# Reading a Nanobody Interface on Acylphosphatase, One Replacement at a Time

## The starting design and how it sits

The target is acylphosphatase from *Enterococcus dongliensis*, a member of a family of small enzymes that hydrolyse acylphosphates. The binder is a nanobody of 120 residues. Structures and outcomes alike are computed, not measured: each reported effect rests on how a structure prediction model judges the interface.

Target sequence: MKMHFNITGRVQGVGFRYTTYQLAVEIGVTGTVKNEADGSVTIEAVGTSEQIEQFLTRLKNPQNPFAKVKHIEQYEDPTIKDFDKFSVVY

Starting binder sequence: QVQLVETGGGLVQAGGSLRLSCAASGNVSRILNMGWFRQAPGKQRELVAAIDIFGDIAYADSVKGRFTISRDNTKGSVYLQMNSLKPEDTAVYYCAALVSLEGGKTVTYWGRGTQVTVSS

Backbone model:
Amino acid sequence: MKMHFNITGRVQGVGFRYTTYQLAVEIGVTGTVKNEADGSVTIEAVGTSEQIEQFLTRLKNPQNPFAKVKHIEQYEDPTIKDFDKFSVVY
Amino acid sequence: QVQLVETGGGLVQAGGSLRLSCAASGNVSRILNMGWFRQAPGKQRELVAAIDIFGDIAYADSVKGRFTISRDNTKGSVYLQMNSLKPEDTAVYYCAALVSLEGGKTVTYWGRGTQVTVSS
């Protein structure tokens, strides 16, 4: 399963990319997390349906007083390439 | 364990400036980001500014253009330059650090706070 996420809120400068990376490694999701110029964060995530659902549930509630997730736009995107790891991208 | 010590608070007239400093000590290598929160009496604690290990910065809308956060990576210190201060900036200012733990978990450490009072 290959998913695109766009996350809006207070999500840049607040440790969100790194904690997303740690979460992905813990669950076994591969892909990328990137800050966007508009202040949002984009994630490309590859894993089983179960892994993706667990990942999304944890993303919604970052347990981090610096971060605040307001909205997650999501869709399946079969054009996402396969990844061998999860990476923070510039 | 991380300990945070704030300095630089005090009394200042409206339009004035203050510079807050936060020194981190202990196991600082796992700090993911640091920043400043503030709490006025009867209000919720709110984020003022934060800076992460990648150098990305967040500001509260109410302080943008007036406050500047900076970091000395070699010392594990963060600073808040507060210019054009207003009476509504009066609060206790807390330094905070987000620290990574094993298993993708985090914990937040808080300083004791420093009072900033802006008089008319």

Numbering simply runs along each chain, so it won't match standard antibody schemes.

The nanobody lies over a target surface built from a loop (Q12 to G15), the helix that follows it (R17 to E26) and a second loop (Q63 to F66). Target F66 is the greasy centre, met by the binder's N33, F37, L47, A50, A96 and L98. Binder T108 and W110 lie against target P65. On the helix side, binder L32 rests on target Y18, and F54 rests on target R17. Binder D56 forms a salt bridge with target R17 and a hydrogen bond to target N35, while binder D52 sits against target G13.

Each candidate below alters the working design, meaning the best one so far. Try to answer each question before reading on.

## D52N

D52 lies in CDR2, where its side chain packs against target G13. The replacement swaps its acid for an amide of nearly the same size. True or false: D52N strengthens binding to the target?

False; binding is predicted to get much weaker, and the working design stays as it is. N52 only grazes G13. Nearby, F54 loses its packing on target R17, and D56 loses its hydrogen bond to target N35. The loosened neighbours probably account for much of the drop.

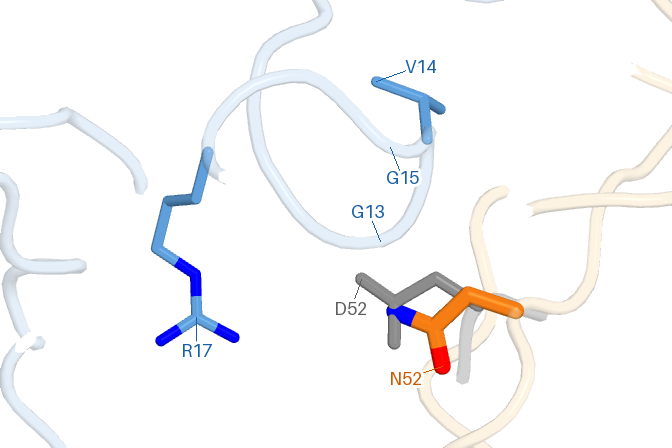
Close-up of D52N, with the old side chain in gray, the new one in orange, and target residues G13, V14, G15 and R17 in blue. Each close-up shows one of several predicted models, with close polar atoms joined by dashes; the text counts only contacts that most of the models share.

## L101V/G103L

Both residues are in CDR3 and touch the target lightly, L101 at Q22 and G103 at E26. One replacement trims a greasy side chain; the other adds one where there was none. I'm worried L101V/G103L might wreck binding. Should I be?

No, it is predicted to leave binding about where it was, so the working design is kept. V101 has no steady contact, while L103 packs on target Q22, V25 and E26. Binder N33 also reaches G15, and S100 gains a hydrogen bond to Q22. Leucine may earn little here because two of its three new neighbours are polar.

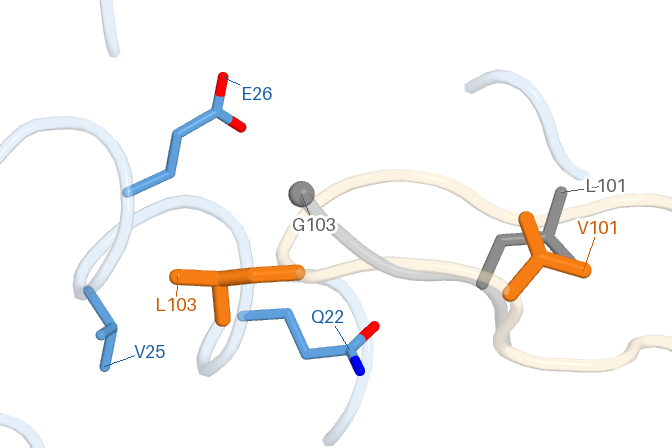
Close-up of L101V/G103L beside target residues Q22, V25 and E26.

## N33R/D56T

N33, in CDR1, packs on target V14 and F66. D56, in CDR2, holds the salt bridge with R17 and the hydrogen bond to N35. If N33R/D56T were made, would you call the result a stronger or weaker binder?

Weaker, and by a large margin in the prediction; the working design is unchanged. The model no longer places the binder with confidence, so there are no new contacts to read. R33 brings bulk and charge to a greasy spot, and T56 cannot form a salt bridge. Either could plausibly do the harm, and this candidate cannot separate them.

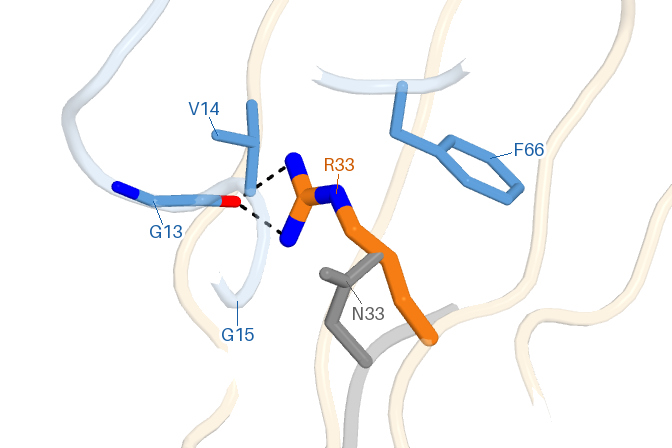
Close-up of N33R from this candidate, with target residues G13, V14, G15 and F66.

## D52N/I57M

This candidate pairs D52N with a change at I57, a CDR2 residue that only brushes target G13. D52 itself packs on G13. My supervisor asked me to check this one: is the D52N/I57M version a better binder than the working design?

No, it is predicted to be a much poorer binder, and it is not carried forward. N52 merely grazes G13, and M57 has no steady contact. F54 loses target R17 and D56 loses its bond to N35, just as with D52N alone. The shared replacement is therefore the likelier source of the trouble, though I57M's own effect remains unknown.

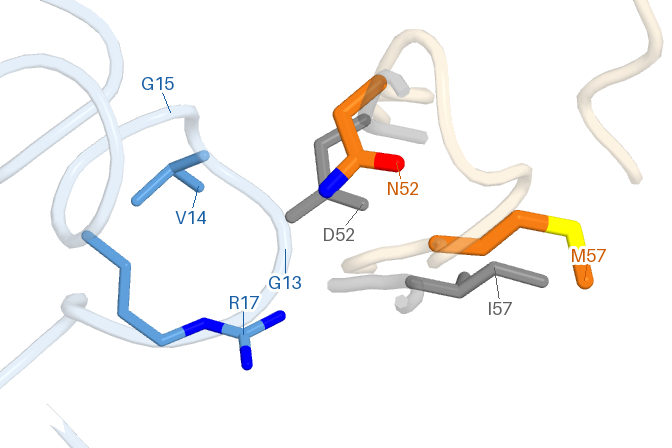
Close-up of D52N/I57M, with target residues G13, V14, G15 and R17.

## A96N/T108I

Both positions are in CDR3. A96 is a small residue against target F66, and T108 packs on target P65. True or false: A96N/T108I strengthens binding to the target?

False; binding is predicted to become far weaker, and the working design stands. The binder has no reliable placement, so the contacts cannot say why. Asparagine is larger and more polar than alanine, which may suit F66 poorly, but the blame cannot be divided between the two replacements.

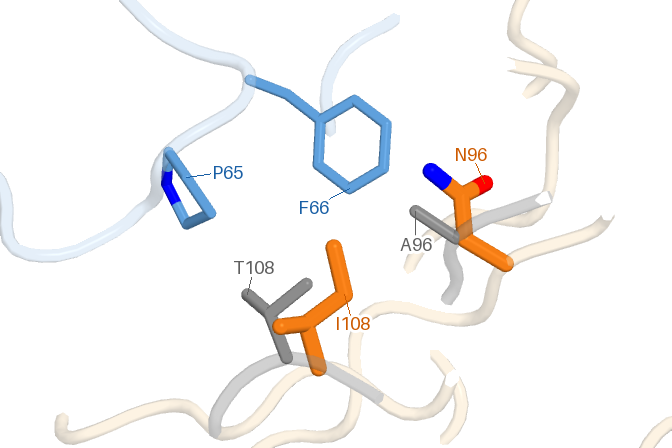
Close-up of A96N/T108I, with target residues P65 and F66.

## N33V/G104S

N33 packs on target V14 and F66. G104, in CDR3, has no side chain to offer and only skims target Q22, E26 and R58. I'm worried N33V/G104S might wreck binding. Should I be?

No, it is predicted to improve binding, and this candidate becomes the working design. V33 keeps V14 and F66. S104 packs on Q22 and L23 and hydrogen-bonds to E26 and R58, while F54 also reaches Y18. A greasy side chain facing V14 and F66, and a hydroxyl among polar residues, are both sensible matches, but their shares of the gain are unknown.

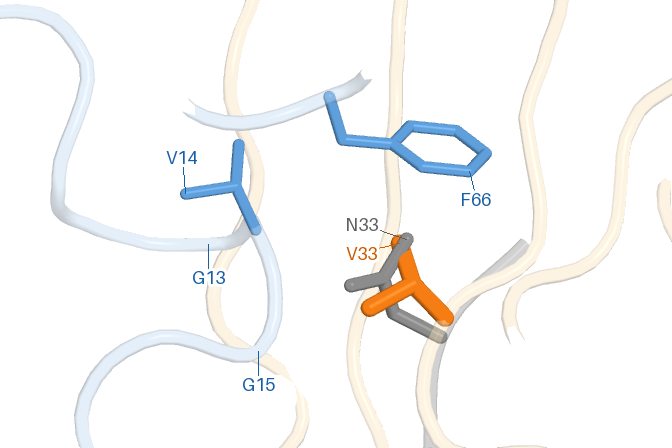
Close-up of N33V from this candidate, with target residues G13, V14, G15 and F66.

## D52S/T106H

D52 packs on target G13. T106, in CDR3, uses its side chain to hydrogen-bond to the backbone of target Q63. If D52S/T106H were made, would you call the result a stronger or weaker binder?

Neither; it is predicted to be comparable, so the working design is retained. S52 just grazes G13, but D56 and A58 now pack there. H106 packs on T19 and hydrogen-bonds to Q22, while D56 loses its bond to N35. The gains and losses probably offset each other.

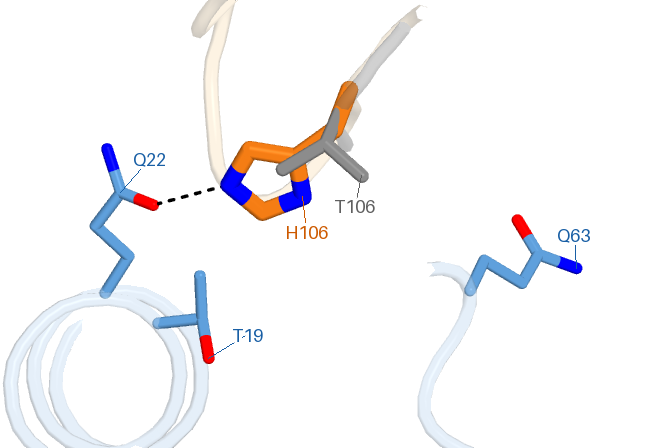
Close-up of T106H from this candidate, with target residues T19, Q22 and Q63.

## A58Y/L98M

A58, in CDR2, brushes target Q12, G13 and V14. L98, in CDR3, packs on target N64 and F66. My supervisor would like a second opinion: is the A58Y/L98M version a better binder than the working design?

No, the two are predicted to be on par, and the working design stays. Y58 packs on R10 and V14, and M98 keeps both of L98's partners, but S104 loses its packing on L23. The extra surface covered by tyrosine seems to bring no net benefit.

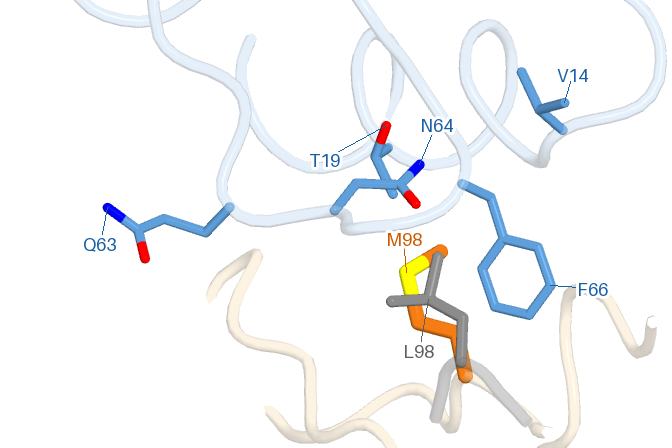
Close-up of L98M from this candidate, with target residues V14, T19, Q63, N64 and F66.

## L32I/K105D

L32, in CDR1, packs on target Y18. K105, in CDR3, has no steady contact with the target. One replacement reshapes a greasy side chain, and the other reverses a charge. True or false: L32I/K105D strengthens binding to the target?

True, binding is predicted to improve, and this candidate becomes the working design. Yet I32 still packs on Y18, and D105 still touches nothing steadily. The contacts do not explain the gain, nor do they show which replacement brings it.

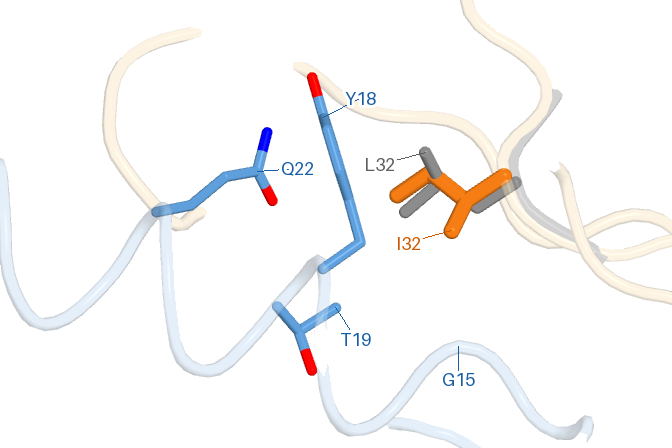
Close-up of L32I from this candidate, with target residues G15, Y18, T19 and Q22.

## T106L

T106 still hydrogen-bonds through its side chain to the backbone of target Q63. Leucine cannot do that, but it offers more greasy surface. I'm worried T106L might wreck binding. Should I be?

No, it is predicted to leave binding essentially alone, and the working design is kept. L106 packs on T19 and Q63. This added packing probably makes up for the lost hydrogen bond.

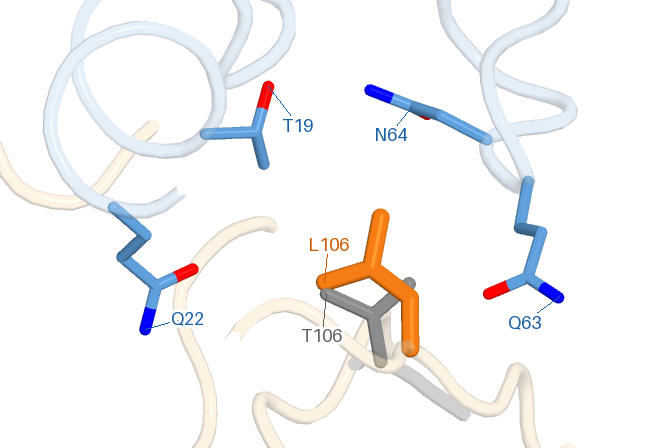
Close-up of T106L, with target residues T19, Q22, Q63 and N64.

## A96Y/S104M

A96 packs on target F66. S104 packs on Q22 and L23, and its side chain hydrogen-bonds to E26 and R58; its backbone also bonds to E26. If A96Y/S104M were made, would you call the result a stronger or weaker binder?

Weaker, and the predicted loss is large; the working design remains. Y96 still packs on F66, but V33 and L47 no longer do, and F37 loses P65. M104 packs on Q22 and V25 without any of the hydrogen bonds. S100 gains Y18, and T108 and W110 gain F66, evidently too little to compensate. Crowding by tyrosine and the loss of serine's polar contacts are both plausible causes, not separable here.

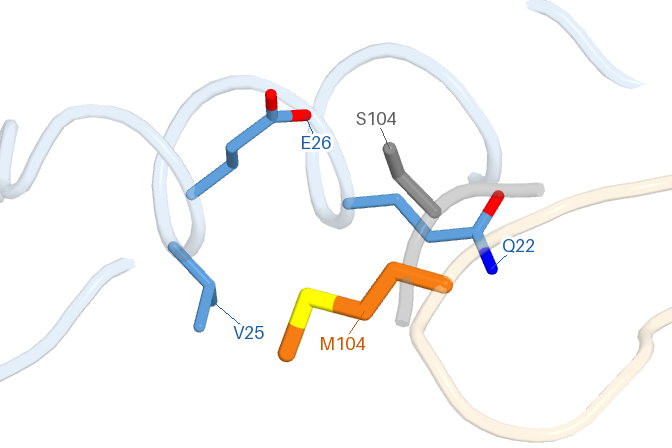
Close-up of S104M from this candidate, with the old binder laid onto the new pose and target residues Q22, V25 and E26.

## V33F

V33 packs on target V14 and F66. Phenylalanine is also greasy, but larger and aromatic. My supervisor asked about this one too: is the V33F version a better binder than the working design?

No, it is predicted to be a far poorer binder, so V33 stays. The model finds no dependable placement, leaving no contacts to compare. Since both side chains are greasy, phenylalanine's extra size is the likelier problem.

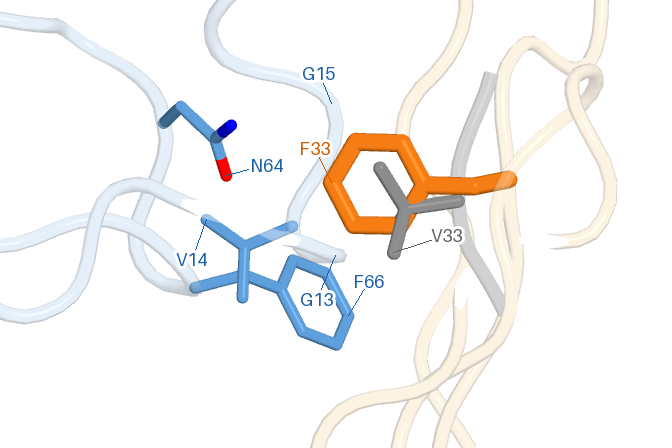
Close-up of V33F, with target residues G13, V14, G15, N64 and F66.

## S104T

S104 packs on target Q22 and L23 and hydrogen-bonds to E26 and R58, with a further bond from its backbone to E26. Threonine keeps the hydroxyl and adds a methyl group. True or false: S104T strengthens binding to the target?

False; binding is predicted to get weaker, and S104 is kept. T104 retains the side-chain hydrogen bonds to E26 and R58 and packs on Q22 and E26. It loses L23 and the backbone bond to E26. The added methyl probably disturbs a close fit.

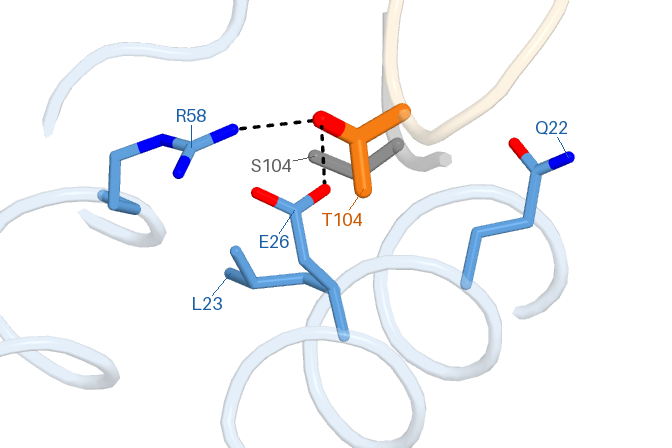
Close-up of S104T, with target residues Q22, L23, E26 and R58.

## L98A/S100L

L98 packs on target N64 and F66, and S100, also in CDR3, hydrogen-bonds to Q22. This candidate shrinks one side chain and makes the other large and greasy. I'm worried L98A/S100L might wreck binding. Should I be?

No, binding is predicted to hold about level, and the working design does not change. A98 still meets N64 and F66, while L100 packs on Y18 and Q22. D52 gains V14 and a hydrogen bond to the backbone of G15, and D105 forms a salt bridge with R58. These additions may simply offset what the two replacements give up.

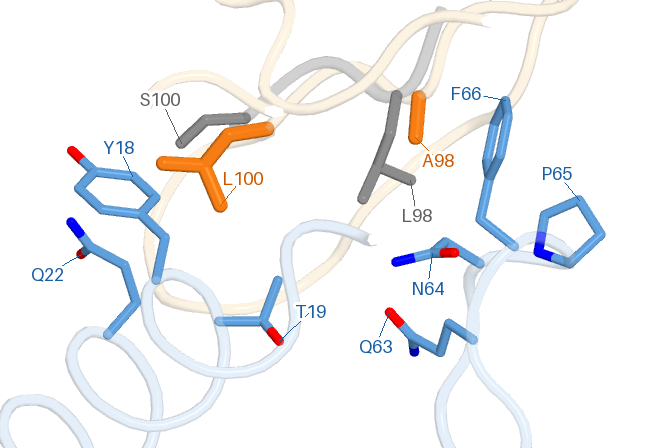
Close-up of L98A/S100L, with target residues Y18, T19, Q22, Q63, N64, P65 and F66.

## D56E/L98Y

D56 holds the salt bridge with target R17 and the hydrogen bond to N35; L98 packs on N64 and F66. Glutamate keeps the charge on a longer side chain, and tyrosine adds bulk. If D56E/L98Y were made, would you call the result a stronger or weaker binder?

Weaker, according to the prediction, and the working design is kept. Y98 packs widely, on T19, Q63, N64, P65 and F66. I32 gains G15 and T19, and D52 gains V14. But E56 only grazes G13, R17 and N35, and S104 loses Q22, L23 and its backbone bond to E26. The lost polar contacts probably outweigh the new packing, though the two replacements cannot be judged separately.

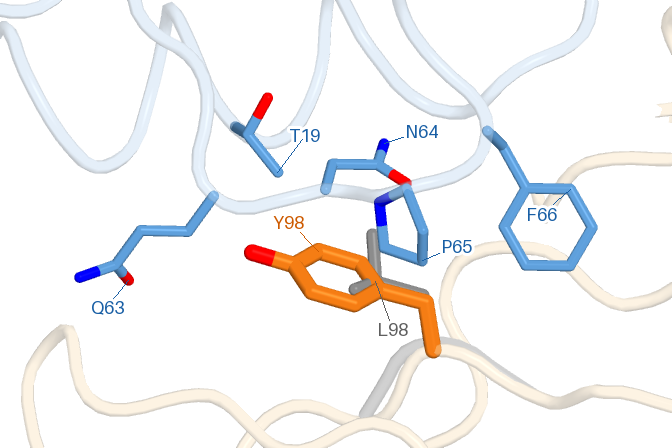
Close-up of L98Y from this candidate, with target residues T19, Q63, N64, P65 and F66.

## T106N

T106 hydrogen-bonds through its side chain to the backbone of target Q63. Asparagine is also polar, but carries an amide. My supervisor asked me to check this as well: is the T106N version a better binder than the working design?

Yes, it is predicted to be the better binder, and it becomes the working design. N106 hydrogen-bonds to Q22 in place of the Q63 backbone. I32 now also packs on G15 and T19, and V33 on G15. The polar match with Q22, together with the closer CDR1 packing, probably underlies the gain.

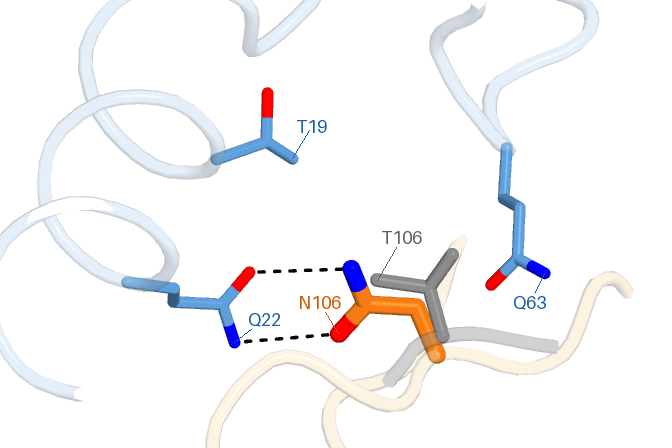
Close-up of T106N, with target residues T19, Q22 and Q63.

## The overall best

The T106N candidate is the best of the series. It combines N33V, G104S, L32I, K105D and T106N, and it is predicted to bind far better than the starting design.

Final binder sequence: QVQLVETGGGLVQAGGSLRLSCAASGNVSRIIVMGWFRQAPGKQRELVAAIDIFGDIAYADSVKGRFTISRDNTKGSVYLQMNSLKPEDTAVYYCAALVSLEGSDNVTYWGRGTQVTVSS

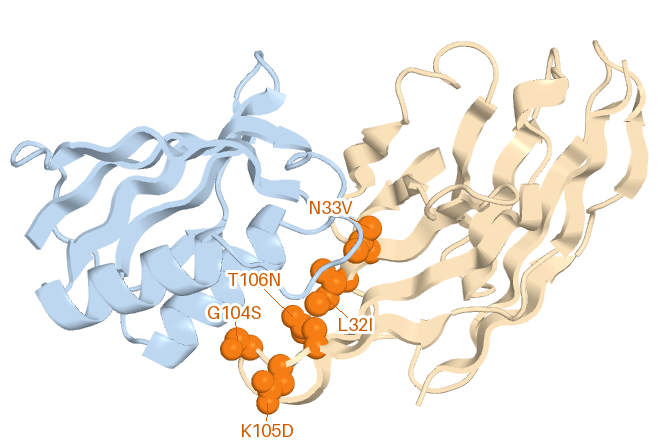
The whole final complex, with the target in pale blue, the binder in pale orange, and the side chains that differ from the start as orange spheres.

## What this target wants from a binder

Around target F66 and P65, the predictions favor a snug greasy surface: V33, F37, L47, A50, A96, L98, T108 and W110. Position 33 favors a medium-sized greasy side chain. Phenylalanine fails there alone, and arginine fails in a pair. Position 96 is best left small, since both larger residues tried there came with large losses, though each had a partner. Position 98 is more forgiving: methionine and alanine, each in a pair, hold level.

Facing target R17 and N35, the predictions favor keeping D56. Both candidates that replaced it lost ground, again in pairs. Keep D52 too: asparagine does badly there, while serine is tolerated alongside T106H. Charge alone therefore cannot explain that position.

Against target Q22, E26 and R58, small polar side chains are favored. S104 suits its site better than threonine does, and methionine appears in a failed pair. N106 is the best residue tried at its position, where leucine merely holds level, as does histidine in a pair. I32 and D105 are worth keeping together, without a clear reason why.

Above all, the predictions warn against adding bulk simply to touch more of the target. Several larger side chains gain contacts without improving the predicted binding.